Client: The target is a DUF4286 domain-containing protein from Bacteroidota: MILYNVTVNVESGVLEDWLNWMKSHHIPEIMSTGCFEEYKILRLINEDPEAQGQTFAVQYYAKSMGLVNDYLQNHAPAIAQKHIQRYMNRCVSFRTVLEEI

The starting nanobody is: DVQLVESGGGLVQPGGSLRLSCAASGFTSGFPVMGWFRQAPGKEREFIGAIILRINLIWYAYSEKGRFTISRDNSKNTLYLQMNSLRPEDTAVYYCAAGVFGSWWASDYDYWGQGTLVTVSS

The two are predicted to dock like this:
């Protein structure tokens, strides 16, 4: 399994909206591409006391790197733009790709 | 508009140290990702590391083996790259990058500096 991982820091003022929108719209849209088998959303619990907002890992599991590449090349530009337009700089993220060993 | 200006490059002997600076301006609000890349002649830009500024969460490329350290100065809106134990293969143009999101891929960053040349040679 290949893990497409997105670490997201979310401002407190948009947190409830972000969680609702992620679960009701954004994650379903990503899953509907057929590139991923399942997802998880995890909250970072041992965060630096001075950190602002809340930090999450949103994880999408793919059967192959080819499926992740298909998502990144053919779907992600349009889908990620929706998140950027909705939240602008109130959310910031870092994406990584990991392999189960 | 976002502007990034790198400085601190130069000629250094193998085993030496150098600190690069990236002065950032034009951010109106929010918490961008900033990072460092390098490009050796004839090669693609290589990820060195990146930071989510508002939570001080840093990722490093494994190949650096702890020789490089990213830090910042919020009062001056400046990102730093401390490079130690430099080797001839570290010779490259070093770039600062910024965006609303980041990754190990250069194409995910919206803003780039002009680059600063680091030459490691006897």
């Amino acid at each position: 399994m290949i893990l497409y991982n997105v670490t997201v820091n979310v401002e407190s003022g948009v947190l409830e909206d972000w969680l609702n929108w992620m679960k009701s719209h954004h994650i379903p849209e990503i899953m509907s591409t057929g590139c991923f088998e399942e997802y998880k959303i995890l909250r970072l619990i041992n965060e630096d006391p001075e950190a602002q907002g809340q930090t999450f890992a949103v994880q999408y599991y793919a059967k192959s790197m080819g499926l992740v590449n298909d998502y990144l090349q053919n779907h992600a530009p349009a889908i990620a733009q929706k998140h950027i337009q909705r939240y602008m700089n109130r959310c910031v993220s870092f994406r990584t790709v990991l392999e189960e060993i | 508009d976002v502007q990034l200006v790198e400085s601190g490059g130069g000629l250094v002997q193998p085993g030496g140290s150098l600190r690069l600076s990236c002065a950032a301006s034009g951010f109106t609000s929010g918490f961008p990702v900033m990072g460092w890349f390098r490009q050796a002649p004839g090669k693609e830009r290589e990820f060195i590391g990146a930071i989510i500024l508002r939570i001080n969460l840093i990722w490093y490329a494994y190949s650096e083996k702890g020789r490089f350290t990213i830090s910042r100065d919020n009062s001056k809106n400046t990102l730093y790259l401390q490079m130690n134990s430099l080797r001839p293969e570290d010779t490259a143009v070093y770039y600062c990058a910024a965006g609303v999101f980041g990754s190990w891929w250069a194409s995910d960053y919206d803003y780039w500096g002009q680059g600063t040349l680091v030459t490691v040679s006897s």

Consultant: Every structure here is computed, and every verdict on binding is drawn from those models, with nothing measured.

Client: Numbering sequentially along each chain, what does F31G in the nanobody's CDR1 do?

Consultant: It gives a better predicted binder and becomes the reference. F31 rests against target Q52, whereas glycine only grazes target V92. Nanobody T28 gains a hydrogen bond to target N89, and nanobody R54 and V100 gain contacts with target V92 and N89, respectively. Removing the ring may let the loops settle closer.

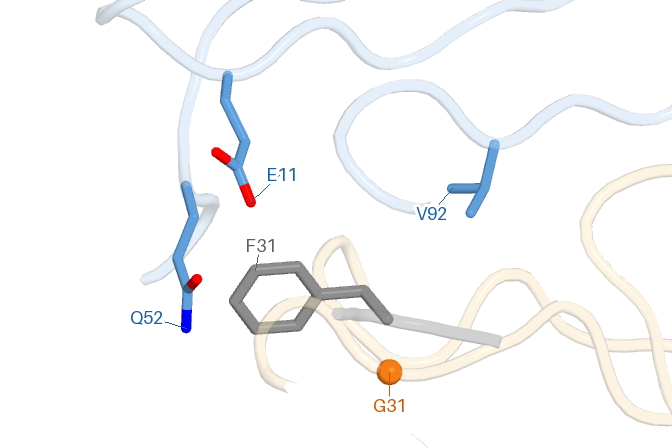
F31G beside target E11, Q52 and V92, with the old side chain gray, the new one orange and target residues blue. Only one of the repeated predictions is pictured each time, with dashes for its possible hydrogen bonds; the text follows the consensus of the predictions, so the two can differ.

Client: What about I55M/S103M, in CDR2 and CDR3?

Consultant: Predicted binding is about level, so the reference stays. Residue 55 trades target A51 and T55 for N9 and F94, and residue 103 shifts from target R95 to F94. CDR2 gains hydrogen bonds to target Q52 and D48, but nanobody A50 and W59 lose target F94, and V100 loses target V92. Gains and losses may cancel.

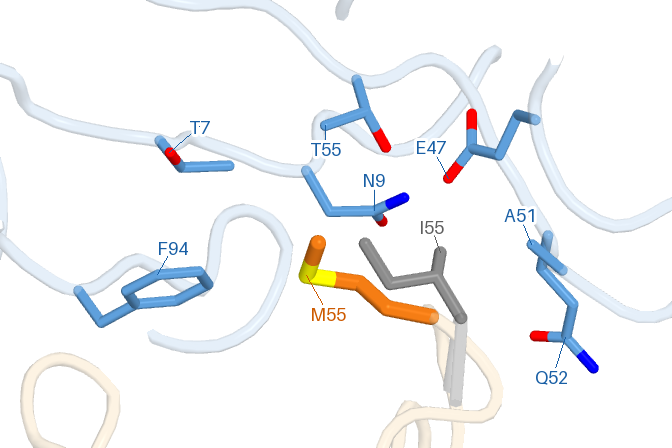
I55M with target T7, N9, E47, A51, Q52, T55 and F94.

Client: How does V33A in CDR1 fare?

Consultant: This candidate is a much poorer predicted binder than the reference. V33 only skims target V92, S93 and F94, yet with alanine the nanobody cannot be placed reliably. Such light contacts do not explain the drop; valine may support the surrounding loops.

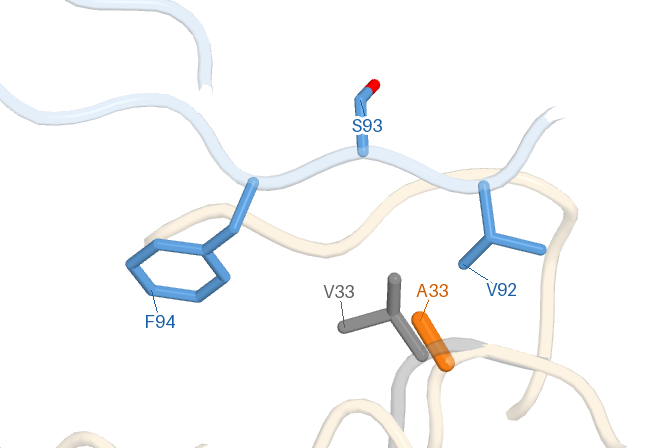
V33A with target V92, S93 and F94.

Client: And Y109I, in CDR3?

Consultant: It makes a far poorer predicted binder, so tyrosine stays. Y109 makes only glancing contact with target F94, and the isoleucine candidate has no dependable binding arrangement. The aromatic ring may help shape CDR3, a role its target contacts would not reveal.

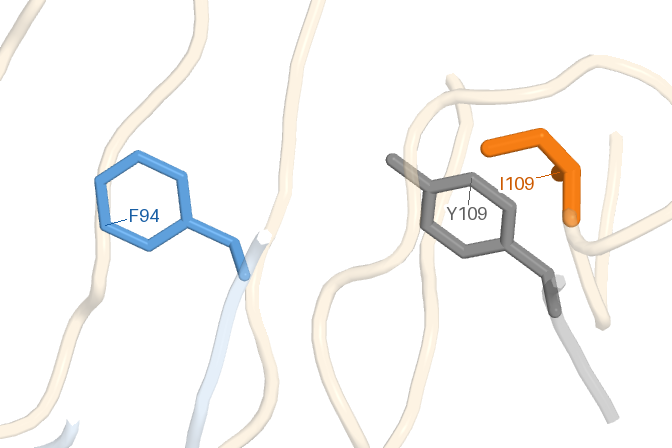
Y109I with target F94.

Client: What happens with V33I/I52D, across CDR1 and CDR2?

Consultant: The pair yields a much poorer predicted binder and is dropped. In the reference, V33 lies near the target's V92 to F94 stretch and I52 presses on target F94; the candidate has no trustworthy placement. A charge beside that ring could be costly, but the larger residue at 33 could also be responsible.

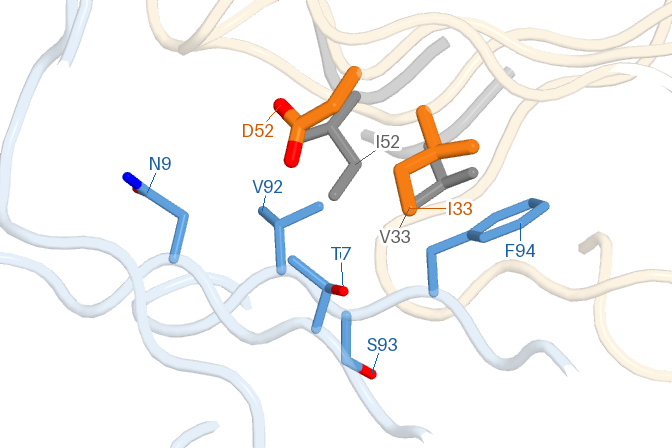
V33I/I52D with target T7, N9, V92, S93 and F94.

Client: What does F101Q do in CDR3?

Consultant: The result is a better predicted binder, and the reference now carries F31G/F101Q. Phenylalanine contacts target A80 and I84 on a helix and S93 on a strand, while glutamine lies against target R95. A slimmer, flexible polar side chain may fit this partly polar spot more easily than a rigid ring.

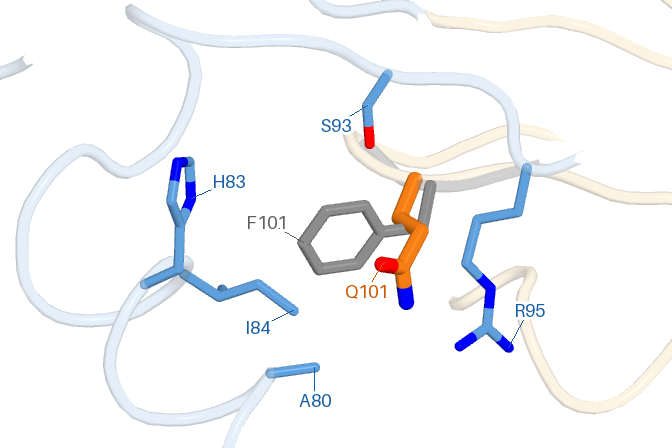
F101Q with target A80, H83, I84, S93 and R95.

Client: And next door, G102E?

Consultant: That is a far poorer predicted binder, so glycine stays. The backbone of G102 hydrogen-bonds to the backbone of target S93 and R95, and with glutamate no convincing complex emerges. Such a close approach to the strand probably leaves little room for a side chain.

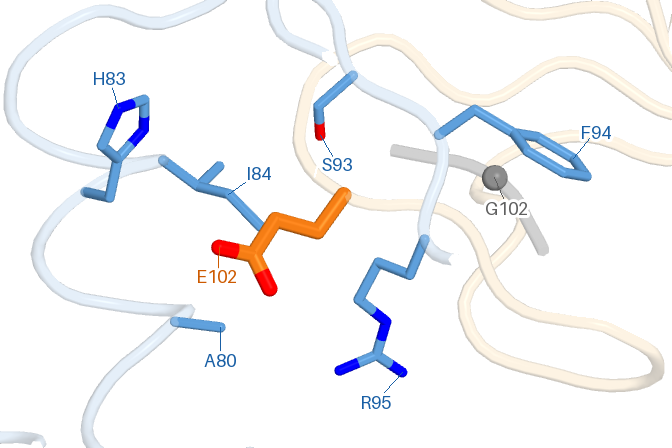
G102E laid onto the earlier design's pose, with target A80, H83, I84, S93, F94 and R95.

Client: How does I55L in CDR2 compare?

Consultant: It is a poorer predicted binder than the reference. Isoleucine touches target N9, A51 and T55, while leucine keeps only T55, and nanobody W59 loses target T7. The two side chains are equal in size, so shape seems to matter here.

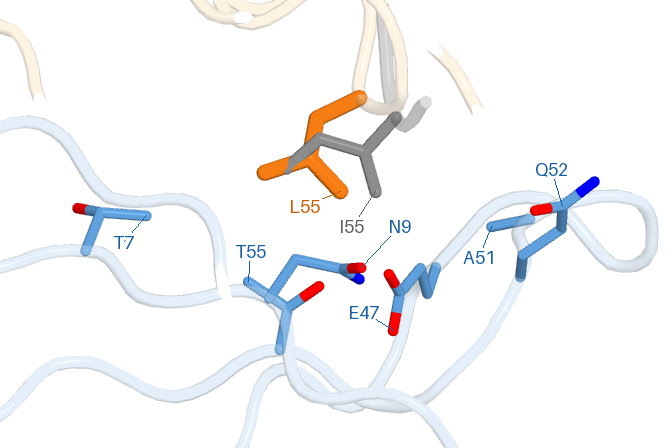
I55L with target T7, N9, E47, A51, Q52 and T55.

Client: What about Q101W in CDR3?

Consultant: Tryptophan makes a poorer predicted binder, and glutamine is kept. It retains the contact with target R95 and adds target V6, I84 and S93, but nanobody S29 loses its hydrogen bond to target N89. As with phenylalanine, a bulky ring may touch more while seating the rest of the nanobody less well.

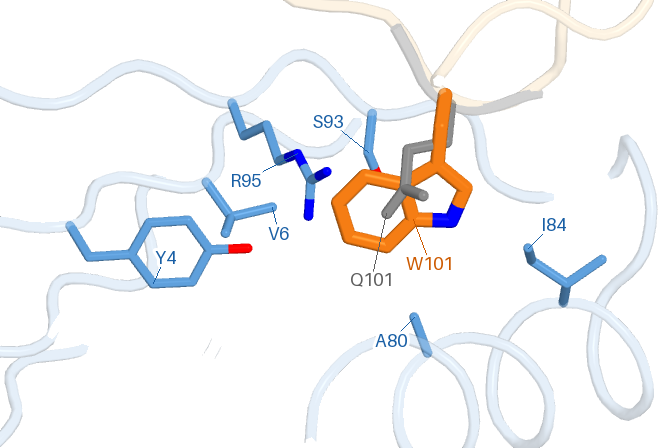
Q101W with target Y4, V6, A80, I84, S93 and R95.

Client: And W104L, further along that loop?

Consultant: It is neither a better nor a poorer predicted binder, and the reference keeps W104. Tryptophan leans on target T96, whereas leucine just brushes target F94 and R95. In this background the large ring appears dispensable.

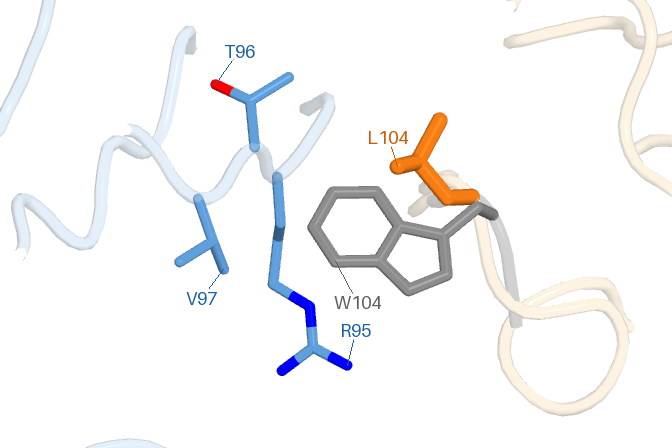
W104L with target R95, T96 and V97.

Client: What comes of V100D/G102I, both in CDR3?

Consultant: A much poorer predicted binder, which is set aside. In the reference, V100 nestles against target I84, N89 and V92 and bonds to the backbone of target S93, while G102 pairs with the same strand. The candidate has no reliable docked position. Losing glycine could suffice, so the aspartate's own effect is unknown.

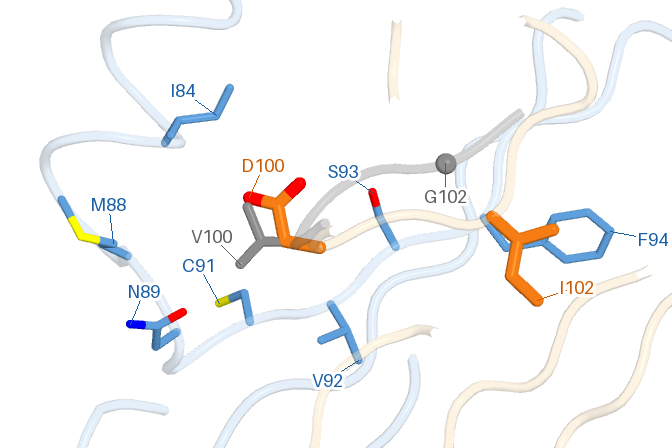
V100D/G102I with target I84, M88, N89, C91, V92, S93 and F94.

Client: How about V100W by itself?

Consultant: This one is a comparable predicted binder, so valine remains. Tryptophan keeps target N89, V92 and the backbone bond to S93. It loses target I84, while nanobody V33 gains contact with target V92. The position seems to accept bulk when the backbone pairing survives.

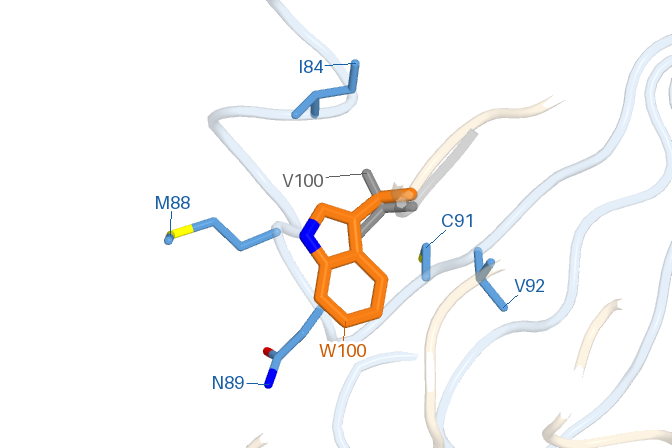
V100W with target I84, M88, N89, C91 and V92.

Client: What does G102M give?

Consultant: The candidate is a far poorer predicted binder than the reference. Where glycine bonds to the backbone of target S93 and R95, methionine leaves no credible bound model. Charged, branched and flexible nonpolar replacements now share this outcome, suggesting a need for glycine's small size or backbone freedom.

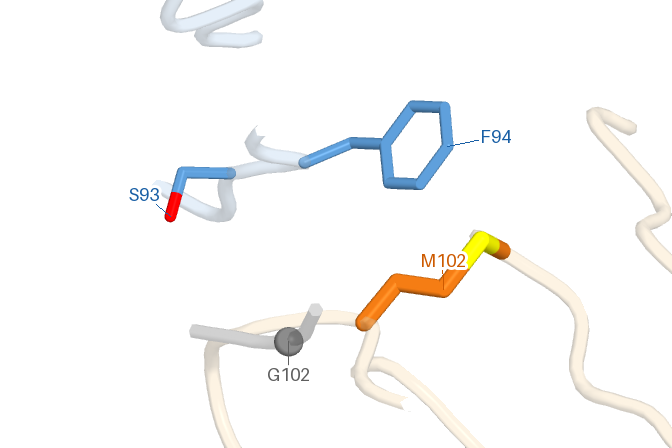
G102M with target S93 and F94.

Client: And Q101F/W104V together in CDR3?

Consultant: Together they make a poorer predicted binder, and neither is kept. Residue 101 moves from target R95 to S93, and residue 104 gives up target T96 for faint contact with F94 and R95. Nanobody R54 gains a hydrogen bond to the target's R90 backbone, but nanobody S29 loses its bond to target N89. That echoes Q101W, though W104V may contribute.

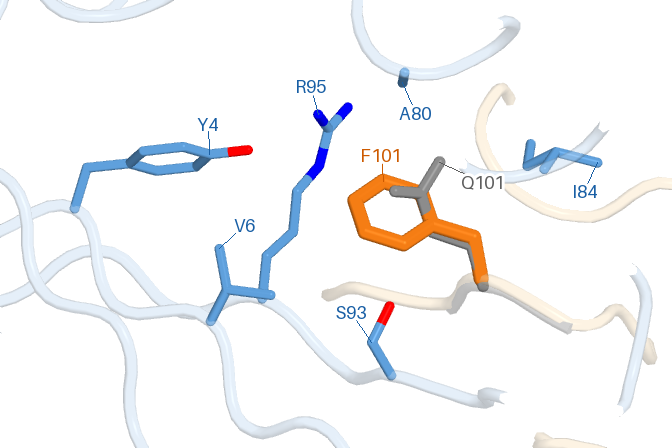
Q101F with target Y4, V6, A80, I84, S93 and R95.

Client: What is the effect of R54D in CDR2?

Consultant: It produces a much poorer predicted binder, so arginine stays. R54 lies along target N9 and V92 and hydrogen-bonds to the backbone of target N89. Aspartate has only a backbone bond to target Q52, and nanobody W105 loses target R95. The shorter reach probably hurts, as may a negative charge near target E11.

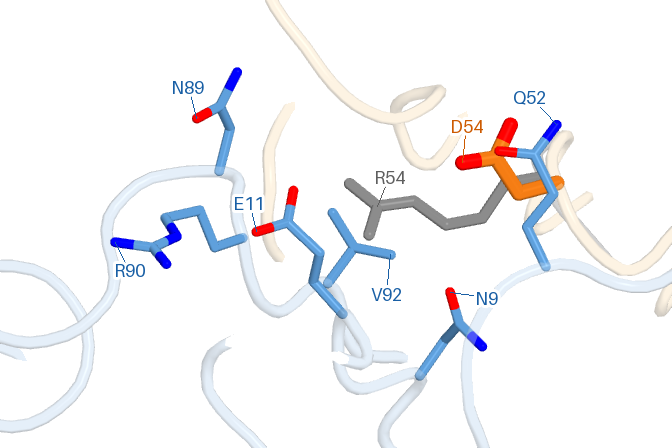
R54D with target N9, E11, Q52, N89, R90 and V92.

Client: How does W105L in CDR3 turn out?

Consultant: It is a better predicted binder, and the mutation joins the reference. W105 contacts target L72 and R95, while leucine scarcely reaches R95. Nanobody W104 now takes up both contacts, so shrinking one tryptophan may let its neighbor fit that surface more comfortably.

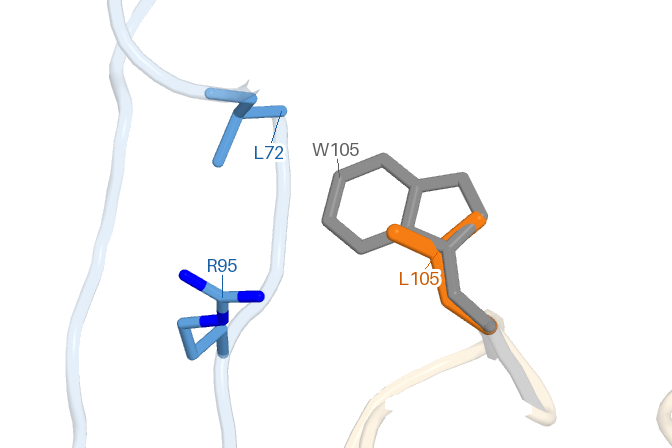
W105L with target L72 and R95.

Client: What about L57M/Y109W, in CDR2 and CDR3?

Consultant: This pair makes a better predicted binder, and both are carried forward. Residue 57 stays peripheral, adding a light touch on target L44 to one on T7. Residue 109 goes from grazing target F94 to resting against it. A larger aromatic face is a plausible cause, consistent with Y109I, but neither mutation is tested alone.

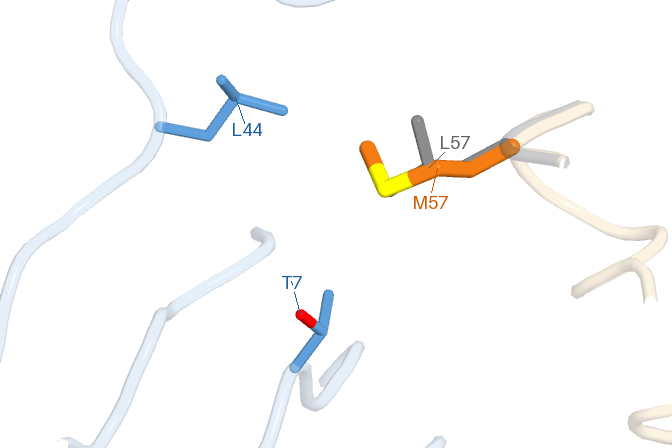
L57M with target T7 and L44.

Client: And D108S in CDR3?

Consultant: As a predicted binder it is essentially unchanged, so the reference stands. Aspartate forms a salt bridge with target R95, which serine hardly contacts. The bridge apparently adds little, perhaps because water competes for both charges.

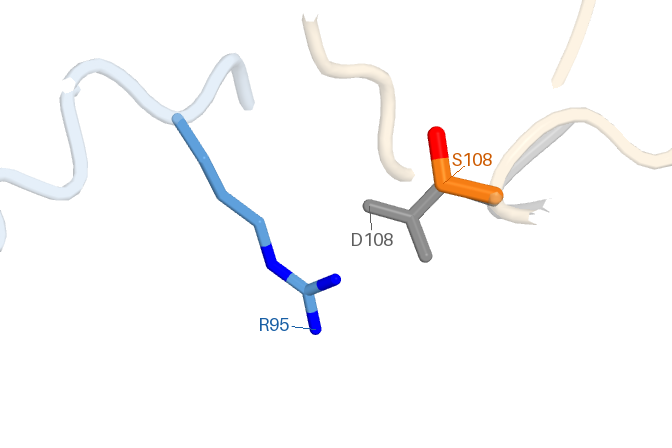
D108S with target R95.

Client: Which design comes out best overall?

Consultant: The one carrying F31G/L57M/F101Q/W105L/Y109W. It is a far better predicted binder than the start, and its interface is modelled with confidence.

Its sequence is: DVQLVESGGGLVQPGGSLRLSCAASGFTSGGPVMGWFRQAPGKEREFIGAIILRINMIWYAYSEKGRFTISRDNSKNTLYLQMNSLRPEDTAVYYCAAGVQGSWLASDWDYWGQGTLVTVSS

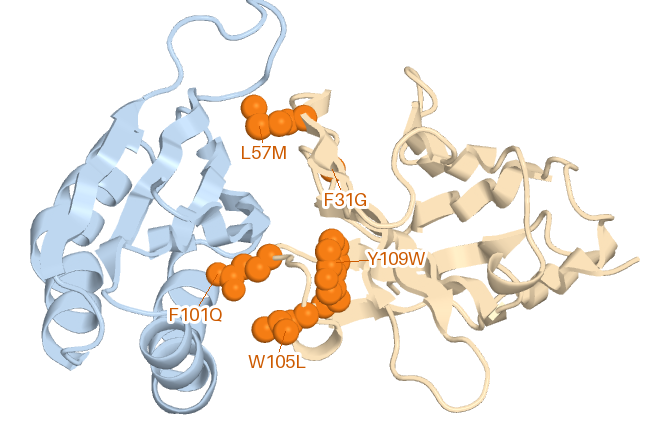
The whole final complex, with the target pale blue, the nanobody pale orange and side chains that differ from the start as orange spheres.

Client: So what does this target want from a binder?

Consultant: The predictions favor a CDR3 that pairs backbone to backbone with the target strand at S93 and R95, through nanobody positions 100 and 102. They call for glycine at 102, while 100 accepts valine or tryptophan. Between them, glutamine does better than a large aromatic.

They also favor a hydrophobic surround for target F94, supplied by nanobody F47, A50, I52, W59 and an aromatic at 109, with valine retained at 33. Near target N9, they prefer the nanobody's long arginine at 54 to aspartate, and isoleucine at 55 to leucine. Less bulk is favored in two places: glycine at 31, and leucine at 105, which leaves nanobody W104 covering target L72 and R95 to V97.

The changes to avoid, on these predictions, are a side chain at 102, a charge reversal at 54, alanine at 33, isoleucine at 109 and possibly a charge at 52. The salt bridge from nanobody D108 appears optional.